Biochemist: The target is Immunity protein 35 domain-containing protein: MLFQDAYEAAQRYLDEHMRSTHKMEIVVASCAEYPGAWVFGYNTRRFLADGDLMATLVGNGPVVVPKDGGAIYLGSSASPIADQLA

The starting antibody Fv is: VH: QVQLQQSGPRLVRPSQTLSLTCAISGDSGSSSYSDYSWIRQSPSRGLEWLGRTAIGENRRNDYAVSVKSRITVNPDTSRNQFTLQLNSVTPEDTALYYCARLVLAFGVPSPLFGYWGQGTLVTVSS VL: QSALTQPASVSGSPGQSITISCTGTSSNIGGRDFVSWYQQHPDKAPKVLLYEVNKRASGVSSRFSGSKSGNTASLTISGLQAEDQADYHCSSPADSTSFVFGGGTKLTVL

Predicted complex (target, then binder):
Amino acid sequence: MLFQDAYEAAQRYLDEHMRSTHKMEIVVASCAEYPGAWVFGYNTRRFLADGDLMATLVGNGPVVVPKDGGAIYLGSSASPIADQLA
Amino acid sequence: QVQLQQSGPRLVRPSQTLSLTCAISGDSGSSSYSDYSWIRQSPSRGLEWLGRTAIGENRRNDYAVSVKSRITVNPDTSRNQFTLQLNSVTPEDTALYYCARLVLAFGVPSPLFGYWGQGTLVTVSS
Amino acid sequence: QSALTQPASVSGSPGQSITISCTGTSSNIGGRDFVSWYQQHPDKAPKVLLYEVNKRASGVSSRFSGSKSGNTASLTISGLQAEDQADYHCSSPADSTSFVFGGGTKLTVL
């Protein structure tokens, strides 16, 4: 799976599960590649662009895109994603 | 592996400007957001947040009301550092000064200070 | 600017549990779930223990736990050990621009 494919899948996931119910614009903030998955961090544009401390999301675990075509899911925000993917 | 290294003079005379630098290493740049603060500590006041510089699509600086008229925090992204300038110091500005950075969990910033410099004790005295 | 009130000191014996309170207002502690807790040993920089009220930072023992009710956050240390003797600080964003800290609590292990 190429990065562009994973990025587009993560964006569709955010459209379906986060942006449809959230008042503020949500954007991808980061990405990391792991042996079995691509992992995408996200937050509000107001926080990431403008530093508005009250706009940041709470408990927003990263979007995990499995390379084998498995279901996309949110990782836990409570521990490092590397530990969850092991 | 983000590390913050502080530098600057440790003795400043009253009415002068206190200047400190915080150099950042280990920041991979996989995130488009960074948020750095200066925090000081004294026996009488504990930890006191002074101000921040947040660097995202736009830049912003914010300062605590108690020092707002005297403080400047400046980023220098070309040198991976940021500075504190506190003007017109008095002996009440004697404190242990820390720089700190907000944590990015997979590039998701959280409003917690996960990385701290080693601290610089600054004495304001004649 | 301390909007957050902590007890100045707390003590406990090895093996006991202790709780440190951090009380603020609806604009900080009560507003969002962004309370964080820091441990500070003598001559060291603070180190994050908890964030987002009850989440442990990497490598932090499960003996440390957190909670919040209304405008008061709590840090609980169970199975108290000698190395837990330190200062403990709470913090929260106070508004869109700023942070506040508690006054700090000195924990003594007797």
């Amino acid at each position: 799976m190429l990065f562009q494919d994973a990025y587009e899948a993560a964006q569709r996931y955010l459209d379906e599960h986060m942006r449809s119910t959230h008042k503020m614009e949500i954007v991808v903030a980061s990405c990391a590649e792991y042996p079995g998955a691509w992992v995408f961090g996200y937050n509000t544009r107001r926080f990431l662009a403008d530093g508005d401390l009250m706009a940041t999301l709470v408990g927003n675990g990263p979007v995990v895109v499995p390379k084998d075509g498995g279901a996309i899911y949110l990782g836990s925000s409570a521990s490092p994603i590397a530990d969850q993917l092991a | 592996q983000v590390q913050l290294q502080q530098s600057g003079p440790r003795l400043v005379r009253p009415s002068q400007t206190l200047s400190l630098t915080c150099a950042i290493s280990g920041d991979s740049g996989s995130s488009s957001y960074s948020d750095y603060s200066w925090i000081r500590q004294s026996p009488s006041r504990g930890l006191e947040w002074l101000g921040r510089t947040a660097i995202g699509e736009n830049r912003r600086n914010d300062y605590a009301v108690s020092v707002k008229s005297r403080i400047t925090v400046n980023p220098d992204t070309s040198r991976n550092q940021f500075t504190l300038q506190l003007n017109s110091v008095t002996p009440e500005d004697t404190a242990l000064y820390y720089c700190a950075r907000l944590v990015l969990a997979f590039g998701v910033p959280s409003p917690l200070f996960g990385y701290w410099g080693q601290g610089t004790l600054v004495t304001v005295s004649s | 600017q301390s909007a957050l009130t902590q007890p100045a000191s707390v003590s406990g014996s090895p093996g006991q549990s202790i709780t440190i309170s951090c009380t603020g207002t609806s604009s900080n502690i009560g507003g969002r779930d962004f309370v964080s807790w820091y441990q500070q040993h003598p001559d060291k920089a603070p180190k994050v223990l908890l964030y987002e009220v009850n989440k442990r930072a990497s490598g932090v023992s499960s003996r440390f736990s957190g909670s919040k009710s209304g405008n008061t956050a709590s840090l609980t240390i169970s199975g108290l050990q000698a190395e837990d003797q330190a200062d403990y600080h709470c913090s929260s964003p106070a508004d869109s621009t700023s942070f506040v800290f508690g006054g700090g609590t000195k924990l003594t292990v007797l």

Structural biologist: Every structure and effect here comes from comparing computed models of the interface, not from measurement.

Biochemist: Numbering sequentially along each chain, should I prioritize light R32Y?

Structural biologist: Light Arg32 hydrogen-bonds to the backbone of target Met54 and Thr56 and rests against Met54. Deprioritize this candidate; predicted binding falls. The tyrosine variant cannot be placed reliably, so its contacts offer no explanation.

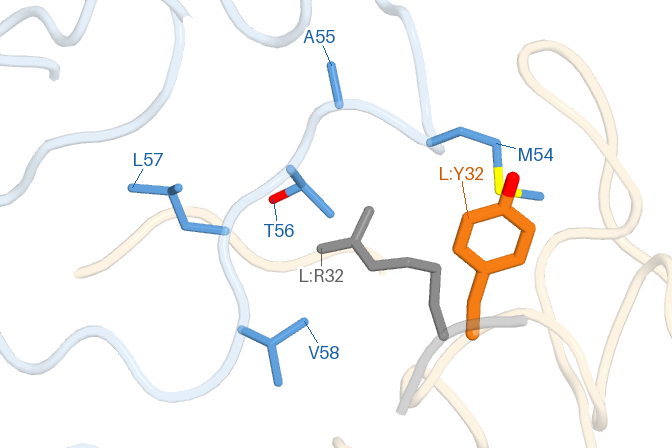
Light R32Y beside target Met54 to Val58, with the old side chain gray, the new one orange and target residues blue. Each close-up shows one of several predicted models, with close polar atoms joined by dashes; the text counts only contacts that most of the models share.

Biochemist: Does light D95N favour or disfavour binding?

Structural biologist: Light Asp95 only grazes target Leu53 and Met54. The mutation is predicted to do neither. Asparagine grazes the same pair, suggesting that the charge matters little here.

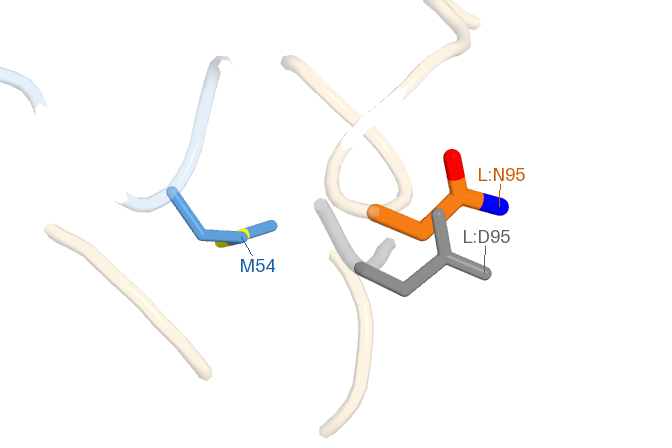
Light D95N beside target Met54.

Biochemist: What does heavy L112A mean for target engagement?

Structural biologist: Heavy Leu112, in CDR-H3, has no stable contact with the target. Predicted engagement is much stronger, and this candidate becomes the parent. Alanine makes no stable contact either. Elsewhere, target Ser77 loses hydrogen bonds from light Tyr51 and Lys55 and instead packs against that lysine and heavy Phe106. A smaller side chain may let the loop settle differently, but that is an inference.

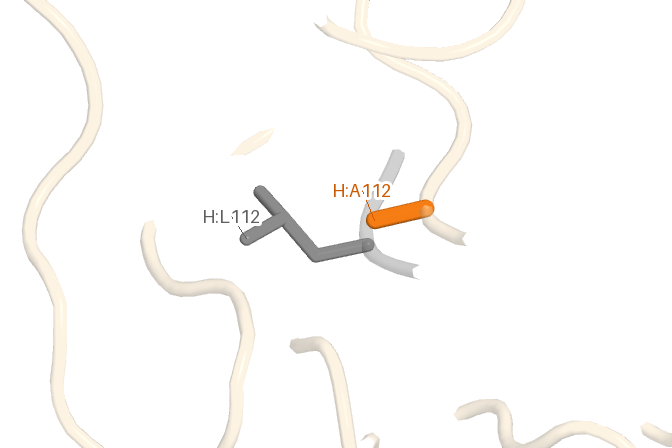
Heavy L112A, with no target residue near enough to draw.

Biochemist: With heavy R60F, does the binder become less sticky?

Structural biologist: Heavy Arg60 hydrogen-bonds to the backbone of target Asp50 and touches Gly51. No, it is modelled as about equally sticky. Phenylalanine lies against target Ala49, Asp50 and Gly51, so packing may make up for the lost bond.

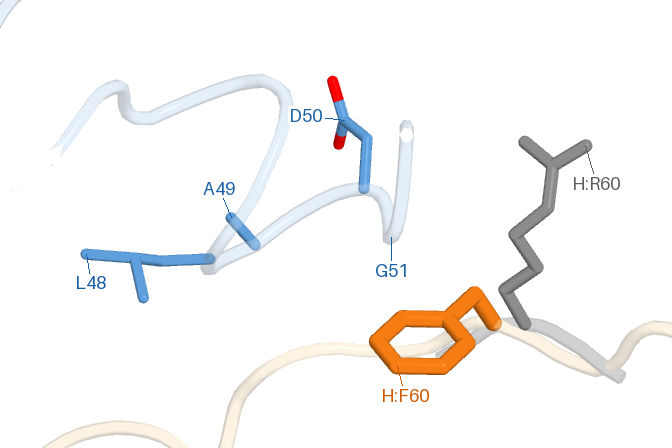
Heavy R60F beside target Leu48 to Gly51.

Biochemist: Is light F34Y one to prioritize?

Structural biologist: Light Phe34 sits against target Thr56 and Val58. No, binding is expected to fall. Tyrosine keeps those contacts, reaches target Met54 and hydrogen-bonds to the Met54 and Thr56 backbone. The extra contacts don't explain the loss, though burying a hydroxyl may cost more than its bonds repay.

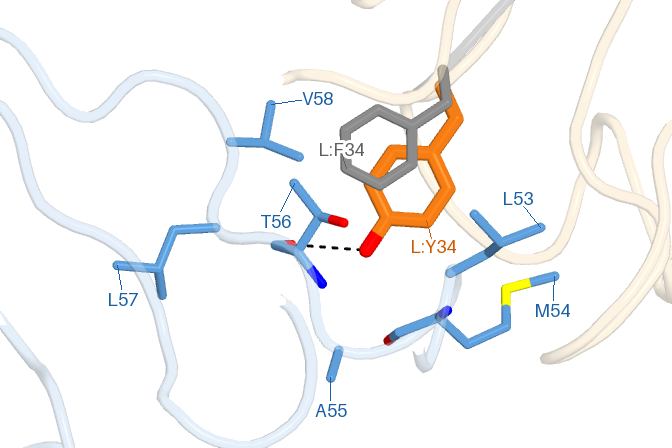
Light F34Y beside target Leu53 to Val58.

Biochemist: Would heavy R52L favour or disfavour binding?

Structural biologist: Heavy Arg52 hydrogen-bonds to the backbone of target Gly51 and leans on Leu53. The mutation strongly disfavours predicted binding. Leucine holds neither contact. Despite new hydrogen bonds from heavy Ser30 and Ser32, heavy Asn58 loses target Asp50 and heavy Pro111 loses target Thr56. Arginine's reach and polar tip probably anchor this region.

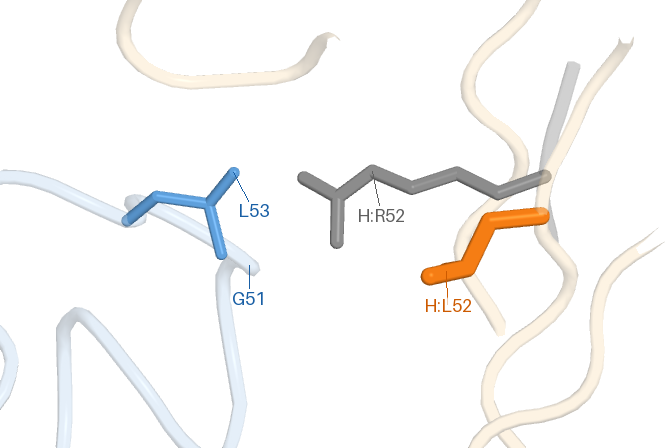
Heavy R52L beside target Gly51 and Leu53.

Biochemist: Predict the consequence of light P93Y for engagement.

Structural biologist: Light Pro93, in CDR-L3, nestles against target Leu53. Expect much weaker engagement. Tyrosine touches target Leu53 and Met54, but heavy Arg60 and light Arg32 lose bonds to the target backbone, and heavy Val108 leaves target Tyr42. The bulky ring may displace the binder, or the loop may need proline's rigidity.

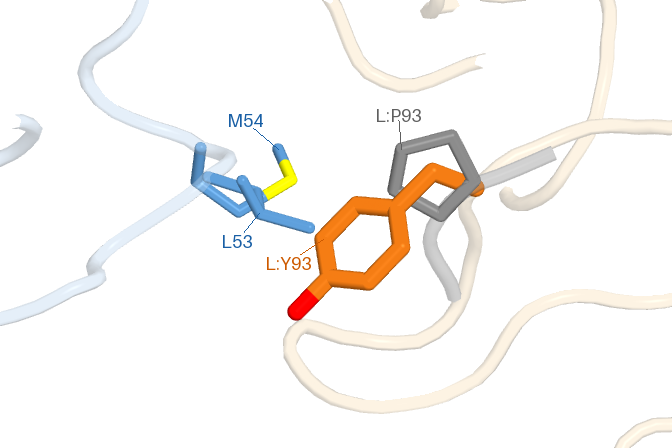
Light P93Y beside target Leu53 and Met54.

Biochemist: Does light E52D change how sticky the binder is?

Structural biologist: In the parent, light Glu52 just brushes target Val58 and Gly59. The candidate is predicted to be far less sticky. Aspartate hydrogen-bonds to the Gly59 backbone, and the light chain gains other contacts, but heavy Phe106 loses its backbone bond to target Ser30 and heavy Val108 comes off target Tyr42. Perhaps the shorter side chain draws the light chain in at CDR-H3's expense.

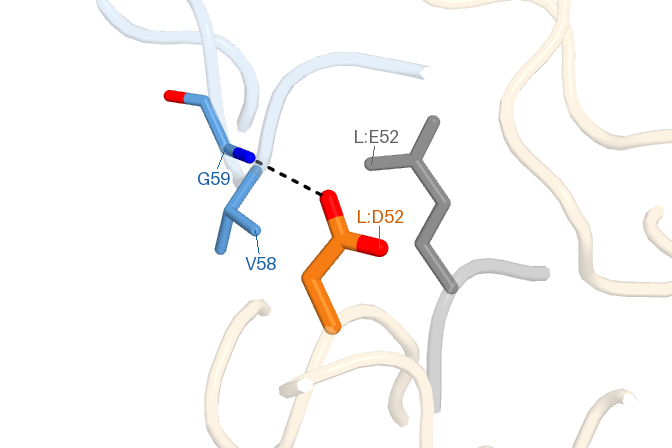
Light E52D beside target Val58 and Gly59.

Biochemist: Should light R32K be a priority to make?

Structural biologist: Light Arg32 now lies along target Met54 and bonds to its backbone. There is no particular reason; predicted binding is about unchanged. Lysine keeps both contacts and adds a bond to the backbone of target Thr56. Given the tyrosine result, a flexible, positive hydrogen-bond donor seems to suit this spot.

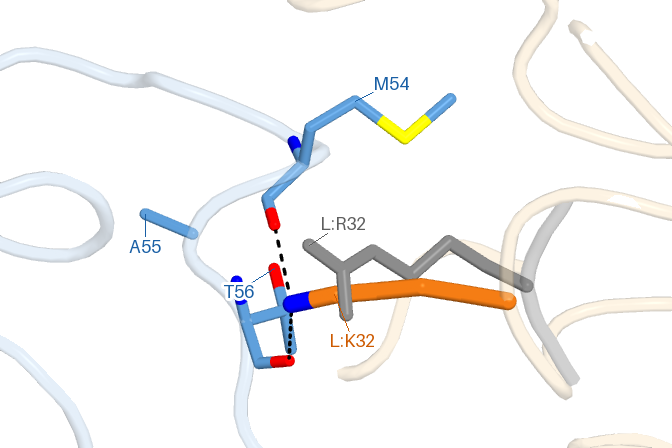
Light R32K beside target Met54, Ala55 and Thr56.

Biochemist: Is heavy S110Y favourable or unfavourable for binding?

Structural biologist: Heavy Ser110 makes only glancing contact with target Phe47. The prediction is neither. Tyrosine hydrogen-bonds to target Asn43 and Asn60 and meets Thr56. There is apparently room for a ring, but the added contacts bring no clear benefit, so the parent keeps serine.

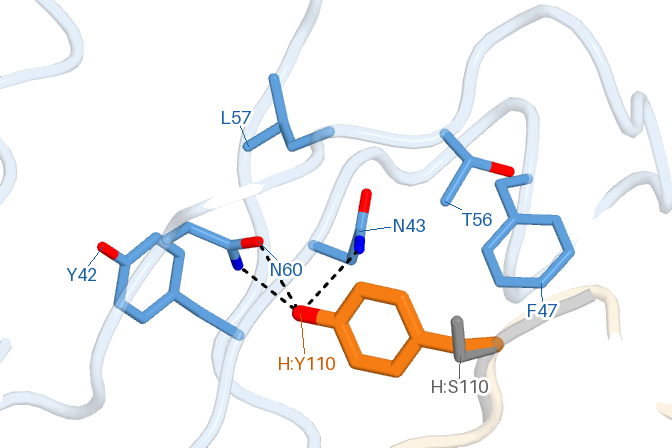
Heavy S110Y among target Asn43, Phe47, Thr56 and Asn60.

Biochemist: What does light F34L do to engagement?

Structural biologist: The parent still has light Phe34 against target Thr56 and Val58. Modelled engagement is stronger, so this mutation joins heavy L112A in the parent. Leucine keeps both contacts, while heavy Pro111 gains target Phe47 and Leu53, and light Glu52 settles onto target Val58. Since tyrosine fares worse, a smaller nonpolar side chain probably lets the neighbours close in.

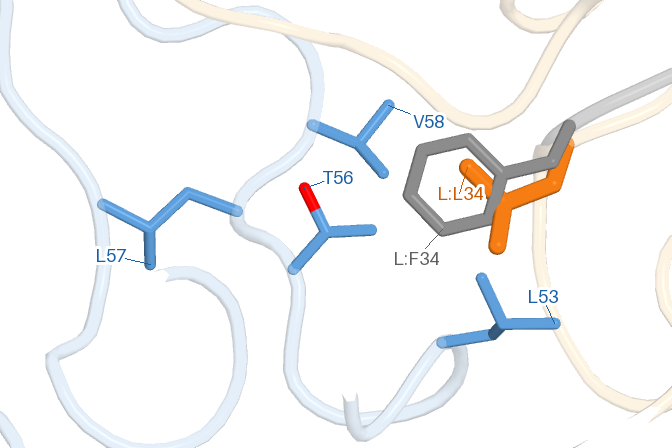
Light F34L beside target Leu53, Thr56, Leu57 and Val58.

Biochemist: With heavy Y33P, does the binder become less sticky?

Structural biologist: Heavy Tyr33, in CDR-H1, touches target Leu48 and Gly51. No, it is predicted to become stickier, and this mutation is carried forward too. Proline retains only the Leu48 contact, so contacts don't account for the gain. Its restricted backbone might hold the loop in a suitable shape.

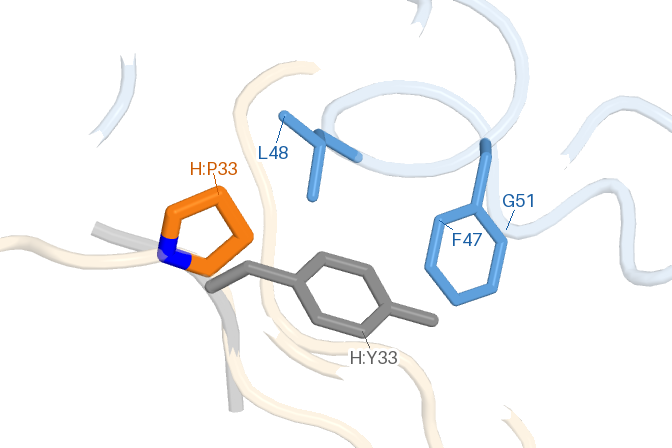
Heavy Y33P beside target Phe47, Leu48 and Gly51.

Biochemist: Would you prioritize heavy R60K?

Structural biologist: Heavy Arg60 still bonds to the backbone of target Asp50 and rests on Gly51. Not particularly; computed binding stays about level. Lysine has no lasting contact, and heavy Pro33, Glu57 and Asn58 each lose an interaction. Heavy Arg59 moves against target Asp50 and Gly51, which may compensate. As with phenylalanine, the original bond looks dispensable.

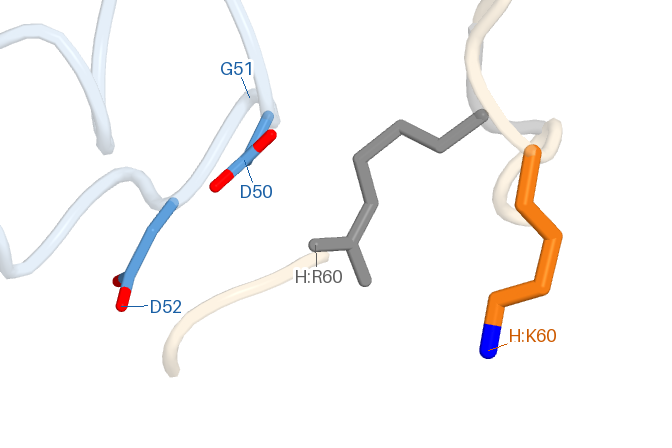
Heavy R60K beside target Asp50, Gly51 and Asp52.

Biochemist: Does heavy V108L favour or disfavour binding?

Structural biologist: Heavy Val108 fits against target Ala29, Gly41, Tyr42 and Leu48. In the predictions it does neither. Leucine keeps these partners and adds target Ser30, suggesting that this patch, mostly strand, accepts either aliphatic side chain.

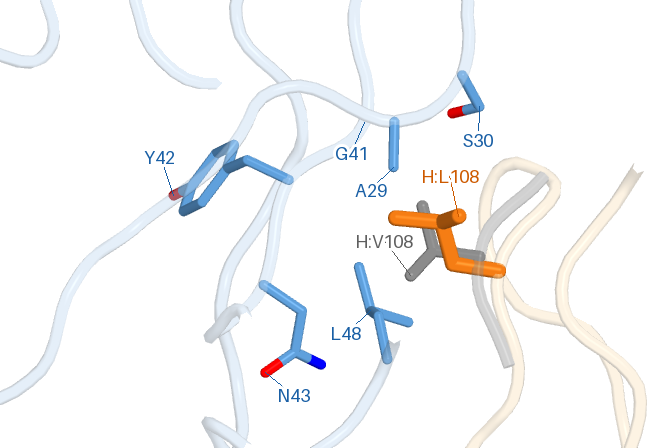
Heavy V108L among target Ala29, Ser30, Gly41, Tyr42 and Leu48.

Biochemist: How does heavy R52Y affect engagement?

Structural biologist: Heavy Arg52 retains its bond to the backbone of target Gly51 and its contact with Leu53. Weaker engagement is expected. Tyrosine only skims both, heavy Glu57 loses its salt bridge to target Arg45, and heavy Pro33 and Asn58 also lose contacts. Like leucine, it apparently cannot reproduce arginine's bonding geometry.

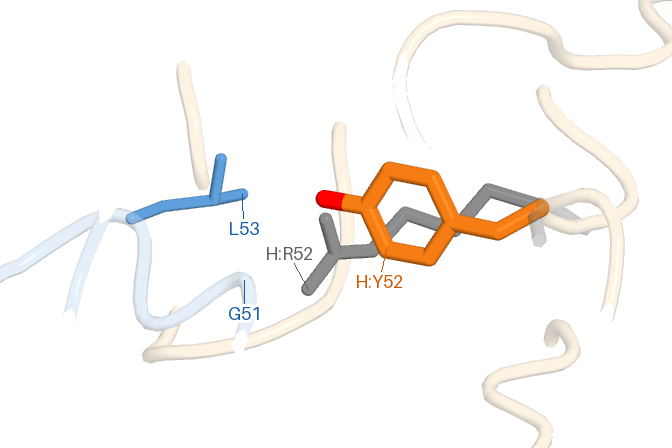
Heavy R52Y beside target Gly51 and Leu53.

Biochemist: Does heavy P111S make the binder more or less sticky?

Structural biologist: Heavy Pro111 is tucked among target Phe47, Leu53 and Thr56. The candidate is modelled as far less sticky. Serine keeps just a faint contact with Phe47. It probably sacrifices both nonpolar packing and the constraint that proline places on CDR-H3.

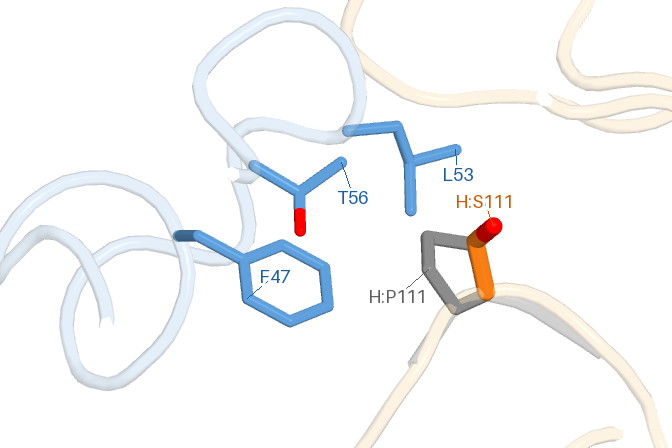
Heavy P111S among target Phe47, Leu53 and Thr56.

Biochemist: Which candidate is best overall?

Structural biologist: Heavy Y33P + heavy L112A + light F34L, whose predicted binding is far better than the starting design's: VH: QVQLQQSGPRLVRPSQTLSLTCAISGDSGSSSPSDYSWIRQSPSRGLEWLGRTAIGENRRNDYAVSVKSRITVNPDTSRNQFTLQLNSVTPEDTALYYCARLVLAFGVPSPAFGYWGQGTLVTVSS VL: QSALTQPASVSGSPGQSITISCTGTSSNIGGRDLVSWYQQHPDKAPKVLLYEVNKRASGVSSRFSGSKSGNTASLTISGLQAEDQADYHCSSPADSTSFVFGGGTKLTVL

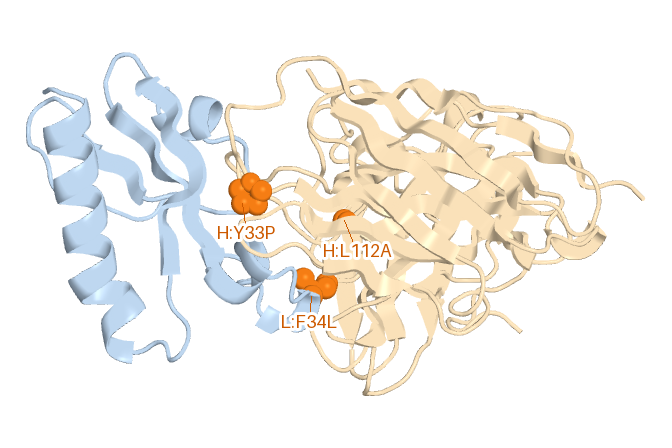
The final complex, with the target pale blue, the binder pale orange and the side chains that differ from the start as orange spheres.

Biochemist: So what does this target want from a binder?

Structural biologist: The predictions favour compact nonpolar packing around target Phe47, Leu48, Leu53 and Thr56, together with hydrogen bonds to the target's loop backbone. That means proline at heavy 111 and light 93, leucine at light 34, arginine at heavy 52, and arginine or lysine at light 32. Heavy 108 takes valine or leucine, while light 52 prefers glutamate to aspartate. Proline at heavy 33 and alanine at heavy 112 help, possibly through loop shape. Heavy Glu57, Asn58, Phe106 and Pro109 and light Ser96 and Phe99 also line the modelled interface, though no candidate tests them.

Heavy 60, heavy 110 and light 95 tolerate the mutations tried. The predictions argue against tyrosine at light 32, 34 or 93, and against replacing heavy Arg52 or Pro111. They also caution against chasing extra hydrogen bonds, since a new local bond can come with a poorer overall fit.